Student: What surface of the target does this binder cover?

Tutor: It covers a patch of the FidL-like membrane protein from Enterobacteriaceae made mostly of β-strands, with nearby loops and helical turns. The binder is a 73-residue minibinder. All structures and binding effects here come from computer modelling, not measurement.

Student: The target sequence is: MKKTRHLILLTIGLVTLLGSGGWLWYSRYAESPLNCVGNVEWNIGSNRFAGTVSFRMYNQEGLSTITGKLYGRNTSDISRNIYFSYTQQRDARVLQAMQVVKTFADTADEADINNTLPGFYRQTGRSLSLVMEEYKGAWIFASSNVPSLYCRKR

The starting binder is: DSEELKKLKKELDELQLKLISYIKQGKSKEEIDKVKREIKKVFIKIIDIDPNFVTKLFYDNGKKENPFGIDDQ

Predicted starting complex, target first:
């Protein structure tokens, strides 16, 4: 009957392996894609940005877009695509800009950009740390326990 | 905008400026956290009424302690 005990142990091992694999697969599928857009007005010293910021992220990769009017020394247009990666750190996601692409519609000069936009939107390697809470068809983004973006699902 | 919504938006602006002022004055963490909680309460009230809410922030560019999550790192 030693053969039967070996078969029982192999069966238990297989069931445990399949159960663990199933749980890992479900956990991977549990991540919801984030795709949202929000309107913002940022008052940065004497400068102001008014426009739209969007975020799309899933599976450690994402795209953010920022478009709008920059009211600095002169009035200019901002239009940028930010390709980013992110990691989860407890209750926050840390987004890192991997590539910042200005579209042909972006007319702001570098001095105004550097005095108004956060680094994530203007420079590769810069980070943005956000807590994201789903609320009634939207995402609320927050840092340091302060809401910073109402981002409607699309 | 309804009168209630205008009042709430004004209250949010005042609370955000209060938060900046408290940080500059070096208020205690407890006092600052109380203002942050009030900001969240008002923020939620606004988005419950106005699904097209434009998120309005006040901050000083390049400061290490940006209370609104726009990070300059």
């Amino acid at each position: 009957m030693k053969k039967t005990r070996h078969l029982i142990l192999l069966t238990i091992g297989l069931v445990t392996l399949l159960g663990s694999g199933g749980w890992l697969w479900y956990s991977r599928y549990a991540e919801s894609p984030l795709n949202c857009v929000g309107n913002v007005e940022w008052n940065i010293g004497s400068n102001r940005f008014a426009g739209t910021v969007s975020f799309r992220m899933y599976n450690q990769e994402g795209l953010s877009t920022i478009t709008g009017k920059l009211y600095g020394r002169n009035t200019s247009d901002i239009s940028r695509n930010i390709y980013f990666s992110y990691t989860q750190q407890r209750d926050a996601r840390v987004l890192q800009a991997m590539q910042v692409v200005k579209t042909f519609a972006d007319t702001a000069d570098e001095a105004d950009i550097n005095n108004t936009l956060p680094g994530f939107y203007r420079q590769t390697g810069r980070s943005l740390s956000l807590v994201m809470e789903e609320y009634k068809g939207a995402w609320i983004f927050a840092s340091s326990n302060v809401p910073s973006l109402y981002c409607r699902k699309r | 905008d309804s009168e209630e919504l205008k009042k709430l938006k004004k209250e949010l602006d005042e609370l955000q400026l209060k938060l900046i002022s408290y940080i500059k004055q070096g208020k205690s963490k407890e006092e600052i956290d109380k203002v942050k909680r009030e900001i969240k309460k008002v923020f939620i009230k606004i988005i419950d009424i106005d699904p097209n809410f434009v998120t309005k922030l006040f901050y000083d560019n390049g400061k290490k302690e940006n209370p609104f999550g726009i990070d300059d790192q």

Each step edits the best binder so far, which we call the reference. The first makes F53E and V54Q in a loop, where Phe53 rests on target Tyr150 and Val54 on target Asn39 and Val40. How would that change engagement?

Tutor: Predicted engagement weakens greatly. Binder Glu53 finds no lasting contact, although Gln54 keeps its neighbours and hydrogen-bonds to the backbone of target Val40. Making this hydrophobic pair polar may be the cost, but the edits can't be separated.

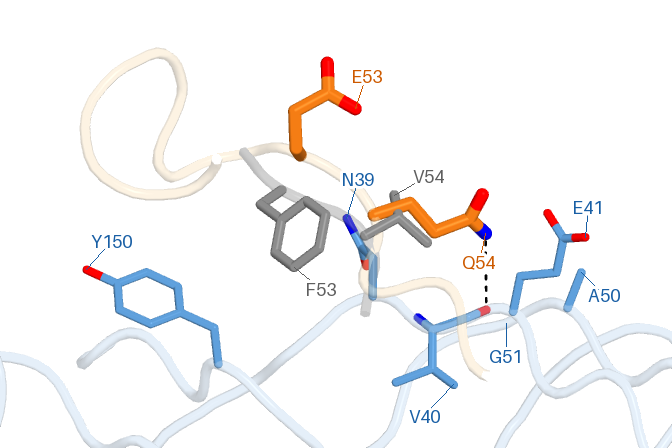
F53E and V54Q, with old side chains gray, new ones orange, and target residues including Asn39, Val40, Glu41 and Tyr150 blue. Only one of the repeated predictions is pictured each time, with dashes for its possible hydrogen bonds; a bond that most other predictions lack is treated as absent in the text.

Student: Binder Leu12, in the first helix, has no stable target contact, and loop residue Ile70 lies against target Pro118. Tell me whether L12F with I70F affects binding.

Tutor: It seems to: predicted binding improves, and this becomes the reference. Phe12 stays off the target, and Phe70 only grazes target Ser127 and Leu128. Other contacts shift, with binder Asn52 now bonding to target Arg152, and the backbone of binder Phe68 to target Ser143. The benefit may be indirect, and neither edit can claim it alone.

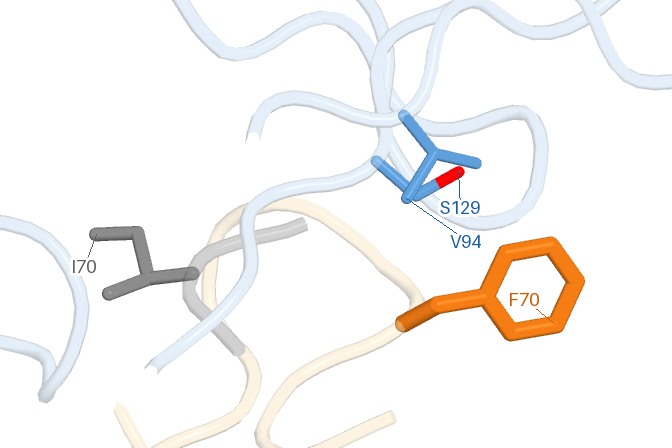
I70F near target Val94 and Ser129, with the old binder laid onto the new pose.

Student: Besides that Asn52 bond, binder Thr55, in the strand, pairs backbones with target Asn39 and Glu41 and touches target Ser148 and Leu149. True or false: N52Y with T55I changes binding very little.

Tutor: False; modelled binding deteriorates. Tyr52 leans on target Arg152 without the hydrogen bond. Ile55 keeps the pairing but touches target Val40 in place of Leu149. Either lost polar group could matter.

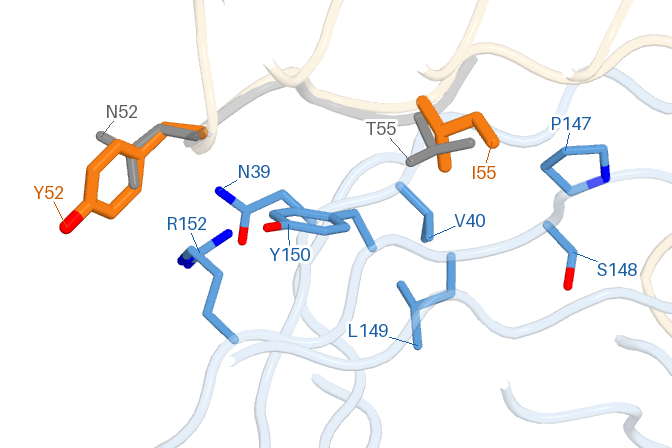
N52Y and T55I among target residues including Asn39, Val40, Ser148 and Arg152.

Student: The binder's terminal Gln73 brushes target Ser127. How would Q73N change engagement?

Tutor: It leaves predicted engagement about the same, so the reference stands. The shorter Asn73 has no lasting contact, suggesting that light touch adds little.

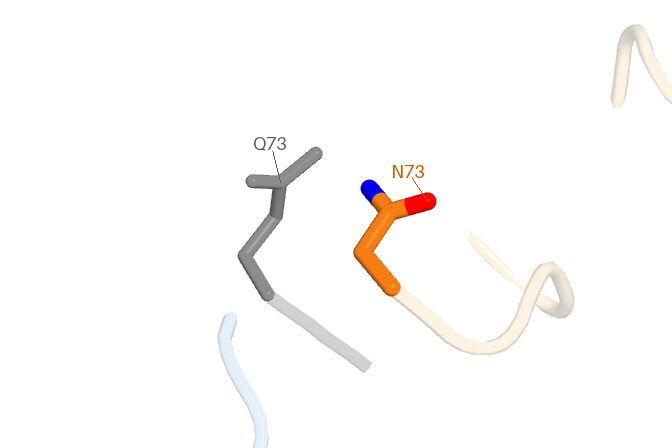
Q73N, with the old binder laid onto the new pose and no target residue close enough to draw.

Student: Binder Phe68, in the loop after the strand, sits against target Trp42, Leu128 and Ser148. Does F68M affect binding?

Tutor: It doesn't appear to in the predictions, and the edit isn't kept. Met68 only skims target Ser143 and Val146. The contacts don't explain why losing that packing costs so little.

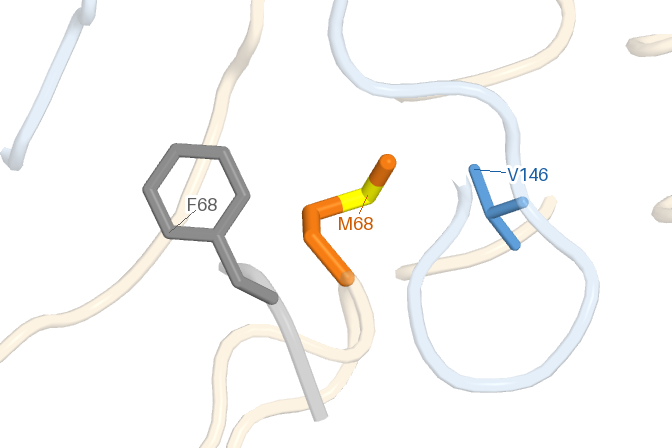
F68M near target Val146, with the old binder laid onto the new pose.

Student: Binder Asp48, in the second helix, hydrogen-bonds to target Tyr135 and forms a salt bridge with target Lys136. Binder Leu57 pairs backbones with target Glu41 and Asn43 and lies on target Trp42 and Ser148. True or false: D48W with L57Q changes little.

Tutor: False; predicted binding deteriorates sharply. Trp48 touches target Lys136 but loses both polar links. Gln57 keeps the strand contacts and adds a hydrogen bond to target Trp42. The lost charge pair and a polar group in a greasy spot are both plausible causes.

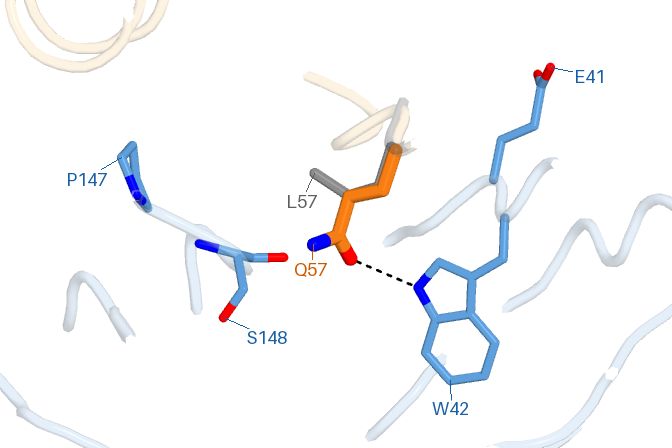
L57Q beside target Glu41, Trp42, Pro147 and Ser148.

Student: Binder Thr55 and Leu57 both pair with the target's strand and touch its Ser148. How would T55N with L57D change engagement?

Tutor: It is predicted to weaken severely. The binder can't be placed reliably, so there are no new contacts to describe. Burying a charge beside target Trp42 could be costly, though Asn55 may contribute too.

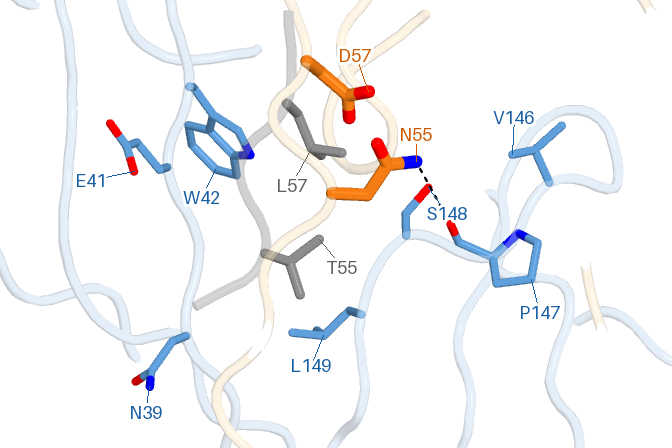
T55N and L57D with target residues including Asn39, Glu41, Trp42 and Ser148.

Student: Binder Lys40, in the second helix, forms a salt bridge with target Glu133. Tell me whether K40L affects binding.

Tutor: It seems to: computed binding weakens. Leu40 reaches target Pro147, but that nonpolar contact apparently can't replace the charge pair.

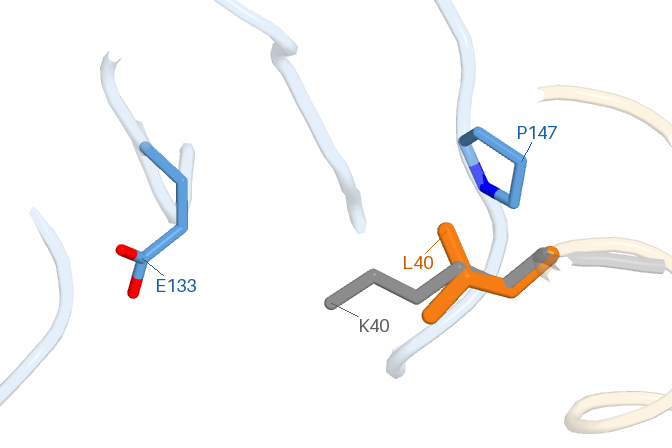
K40L beside target Glu133 and Pro147.

Student: In the same helix, Ile39 touches target Pro147, while binder Asn52 bonds to target Arg152. True or false: I39V with N52W changes binding very little.

Tutor: True, as modelled, and neither is kept. Val39 still reaches target Pro147, and Trp52 lies against target Arg152. The lost hydrogen bond seems dispensable, or else compensated.

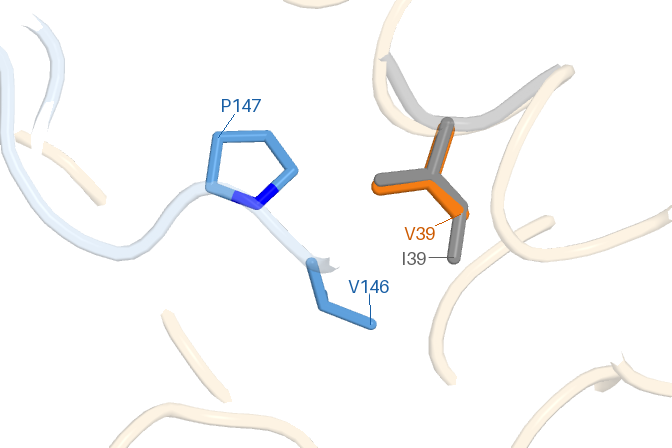
I39V beside target Val146 and Pro147.

Student: Binder Tyr59, in the strand, rests on target Trp42 and Ile44 and pairs backbones with target Asn43. How would Y59Q change engagement?

Tutor: It strengthens predicted engagement, joining L12F and I70F in the reference. Gln59 still touches target Ile44, extends the pairing to target Gly45 and hydrogen-bonds to target Ser143. Binder Glu65 gains bonds to target Ser143 and Ser144, and binder Thr55 to the backbone of target Tyr150. The slimmer amide may let the strand and following loop settle against these polar groups.

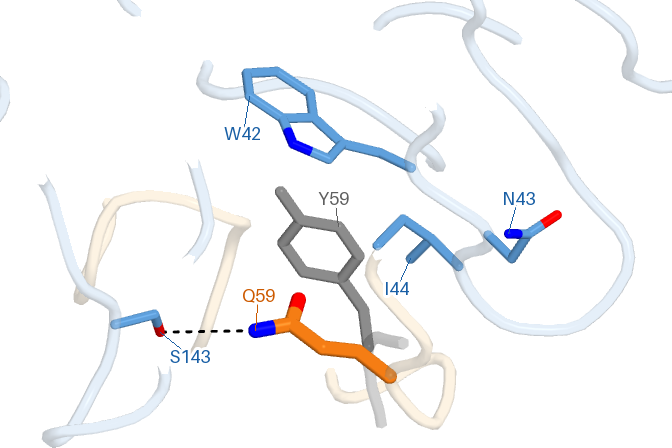
Y59Q beside target Trp42, Asn43, Ile44 and Ser143.

Student: Binder Thr55 now has that extra bond, and Asp72, in the tail, touches target Ser127. Does T55I with D72N affect binding?

Tutor: It seems to: predicted binding weakens greatly. Ile55 loses the bonds to target Tyr150 and Asn39, and Asn72 has no stable partner. Isoleucine has no hydroxyl, which could explain both setbacks involving T55I, though neither isolates it.

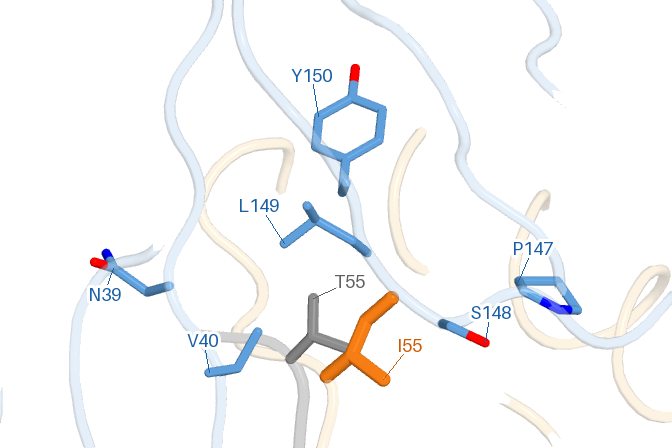
T55I among target residues including Asn39, Ser148, Leu149 and Tyr150.

Student: Binder Asn61, just past the strand, lightly touches target Ile44, Gly45 and Asn115. True or false: N61P changes little.

Tutor: False; modelled binding deteriorates. Pro61 sits on target Gly45, while binder Gln59 and Glu65 release target Ser143. Proline's rigidity may hamper the loop.

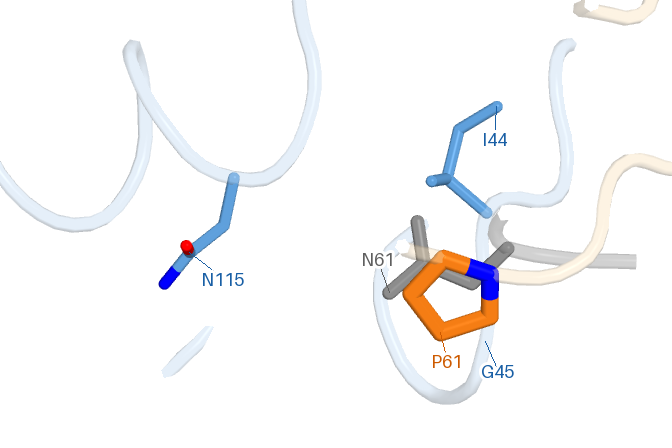
N61P beside target Ile44, Gly45 and Asn115.

Student: Back at binder Lys40 and its bridge to target Glu133, how would K40R change engagement?

Tutor: It weakens predicted engagement. Arg40 keeps the bridge, yet binder Gln59 and Glu65 lose their bonds to the target serines. Charge alone seems insufficient, and lysine's shape may fit better, though the local contacts don't show why.

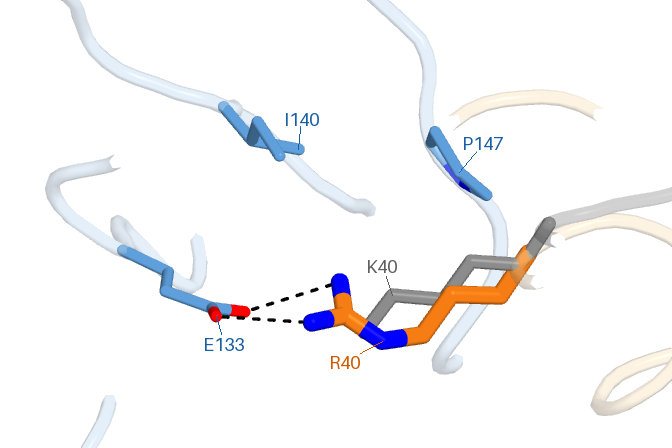
K40R beside target Glu133, Ile140 and Pro147.

Student: Binder Asp48 holds target Tyr135 and Lys136, and Asp71 in the tail grazes a target patch including Arg126. Tell me whether D48R with D71K affects binding.

Tutor: It seems to: computed binding falls steeply. Arg48 still bonds to target Tyr135 but loses the salt bridge, and Lys71 has no lasting contact. Both put positive charge near positive target residues, so repulsion at either site is plausible.

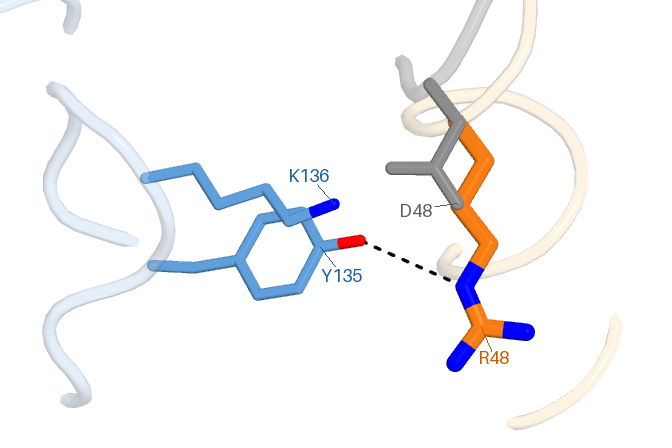
D48R beside target Tyr135 and Lys136.

Student: In this reference, binder Phe68 nestles among target Trp42, Phe55, Leu128, Leu130, Phe141 and Leu149, and binder Asp72 touches target Ser127. True or false: F68Y with D72N changes little.

Tutor: False; predicted binding deteriorates. Tyr68 leaves the pocket for target Val146, and Asn72 loses its contact. A hydroxyl may suit that oily pocket poorly, but D72N could share the blame. Methionine's earlier tolerance comes from a reference where Phe68 is less enclosed.

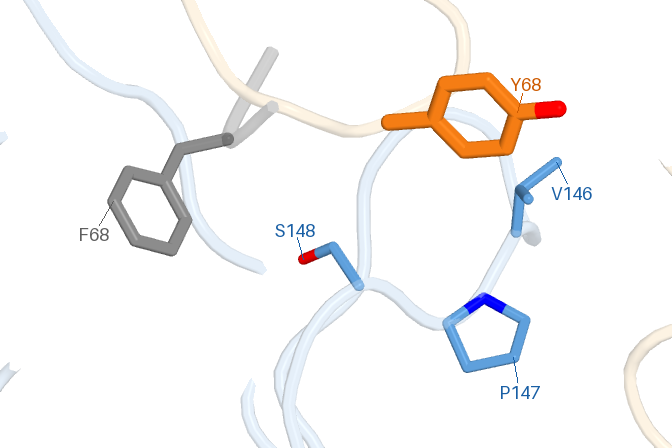
F68Y near target Val146, Pro147 and Ser148, with the old binder laid onto the new pose.

Student: Binder Gln73 now skims target Arg126. How would Q73N change engagement here?

Tutor: Predicted engagement is essentially unchanged, and the edit isn't kept. Asn73 again has no stable contact, so this position seems to matter little.

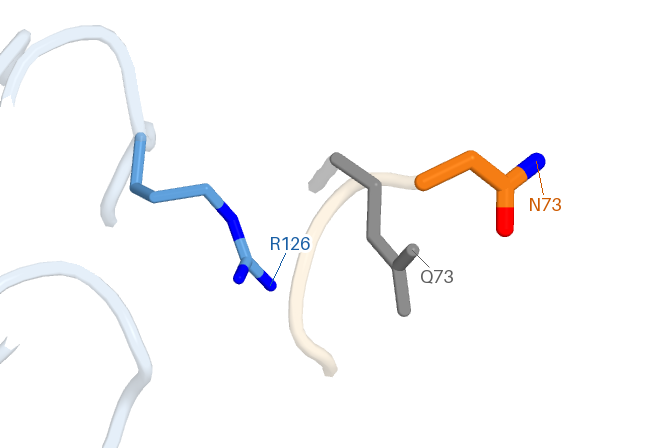
Q73N near target Arg126.

Student: Binder Lys56, in the strand, lies against target Glu41, and Gln73 still skims target Arg126. Does K56V with Q73N affect binding?

Tutor: It seems to: modelled binding weakens greatly. Since Q73N alone changes little, K56V is the likely cause. Val56 still touches target Glu41, so lysine's charge or reach may matter, although no salt bridge is predicted there.

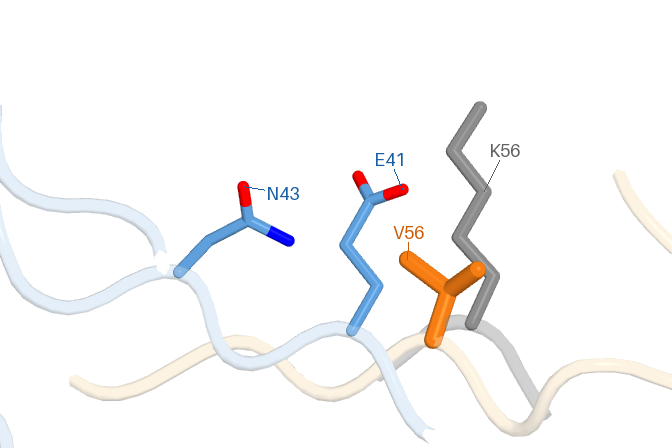
K56V beside target Glu41 and Asn43.

Student: Which design comes out best overall?

Tutor: The one carrying L12F, I70F and Y59Q. It is predicted to bind better than the start, with a confidently modelled interface: DSEELKKLKKEFDELQLKLISYIKQGKSKEEIDKVKREIKKVFIKIIDIDPNFVTKLFQDNGKKENPFGFDDQ

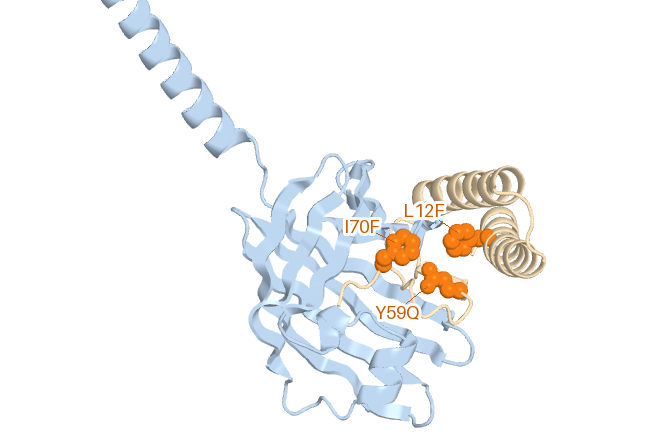
The final complex, with the target pale blue, the binder pale orange, and the side chains changed by L12F, I70F and Y59Q as orange spheres.

Student: What does this target want from a binder?

Tutor: The predictions favor a binder strand paired with target Asn39 through Gly45. Along it they favor a small hydroxyl side chain at 55, lysine at 56, a hydrophobe at 57 against target Trp42, and glutamine over tyrosine at 59.

In the second helix, they favor Lys40 facing target Glu133 and Asp48 facing target Tyr135 and Lys136. Binder Phe43, Ile44 and Ile47 supply hydrophobic packing between them, though no edit tests these. In the binder's loop, Glu65 bonds to target Ser143 and Ser144, and Phe68 fills a hydrophobic pocket.

They disfavor leucine or arginine at binder position 40, valine at 56 and proline at 61. On the less certain evidence of paired edits, they also disfavor making 53, 54 or 57 polar, replacing Thr55, placing tyrosine at 68 or asparagine at 72, and reversing the charges at 48 and 71.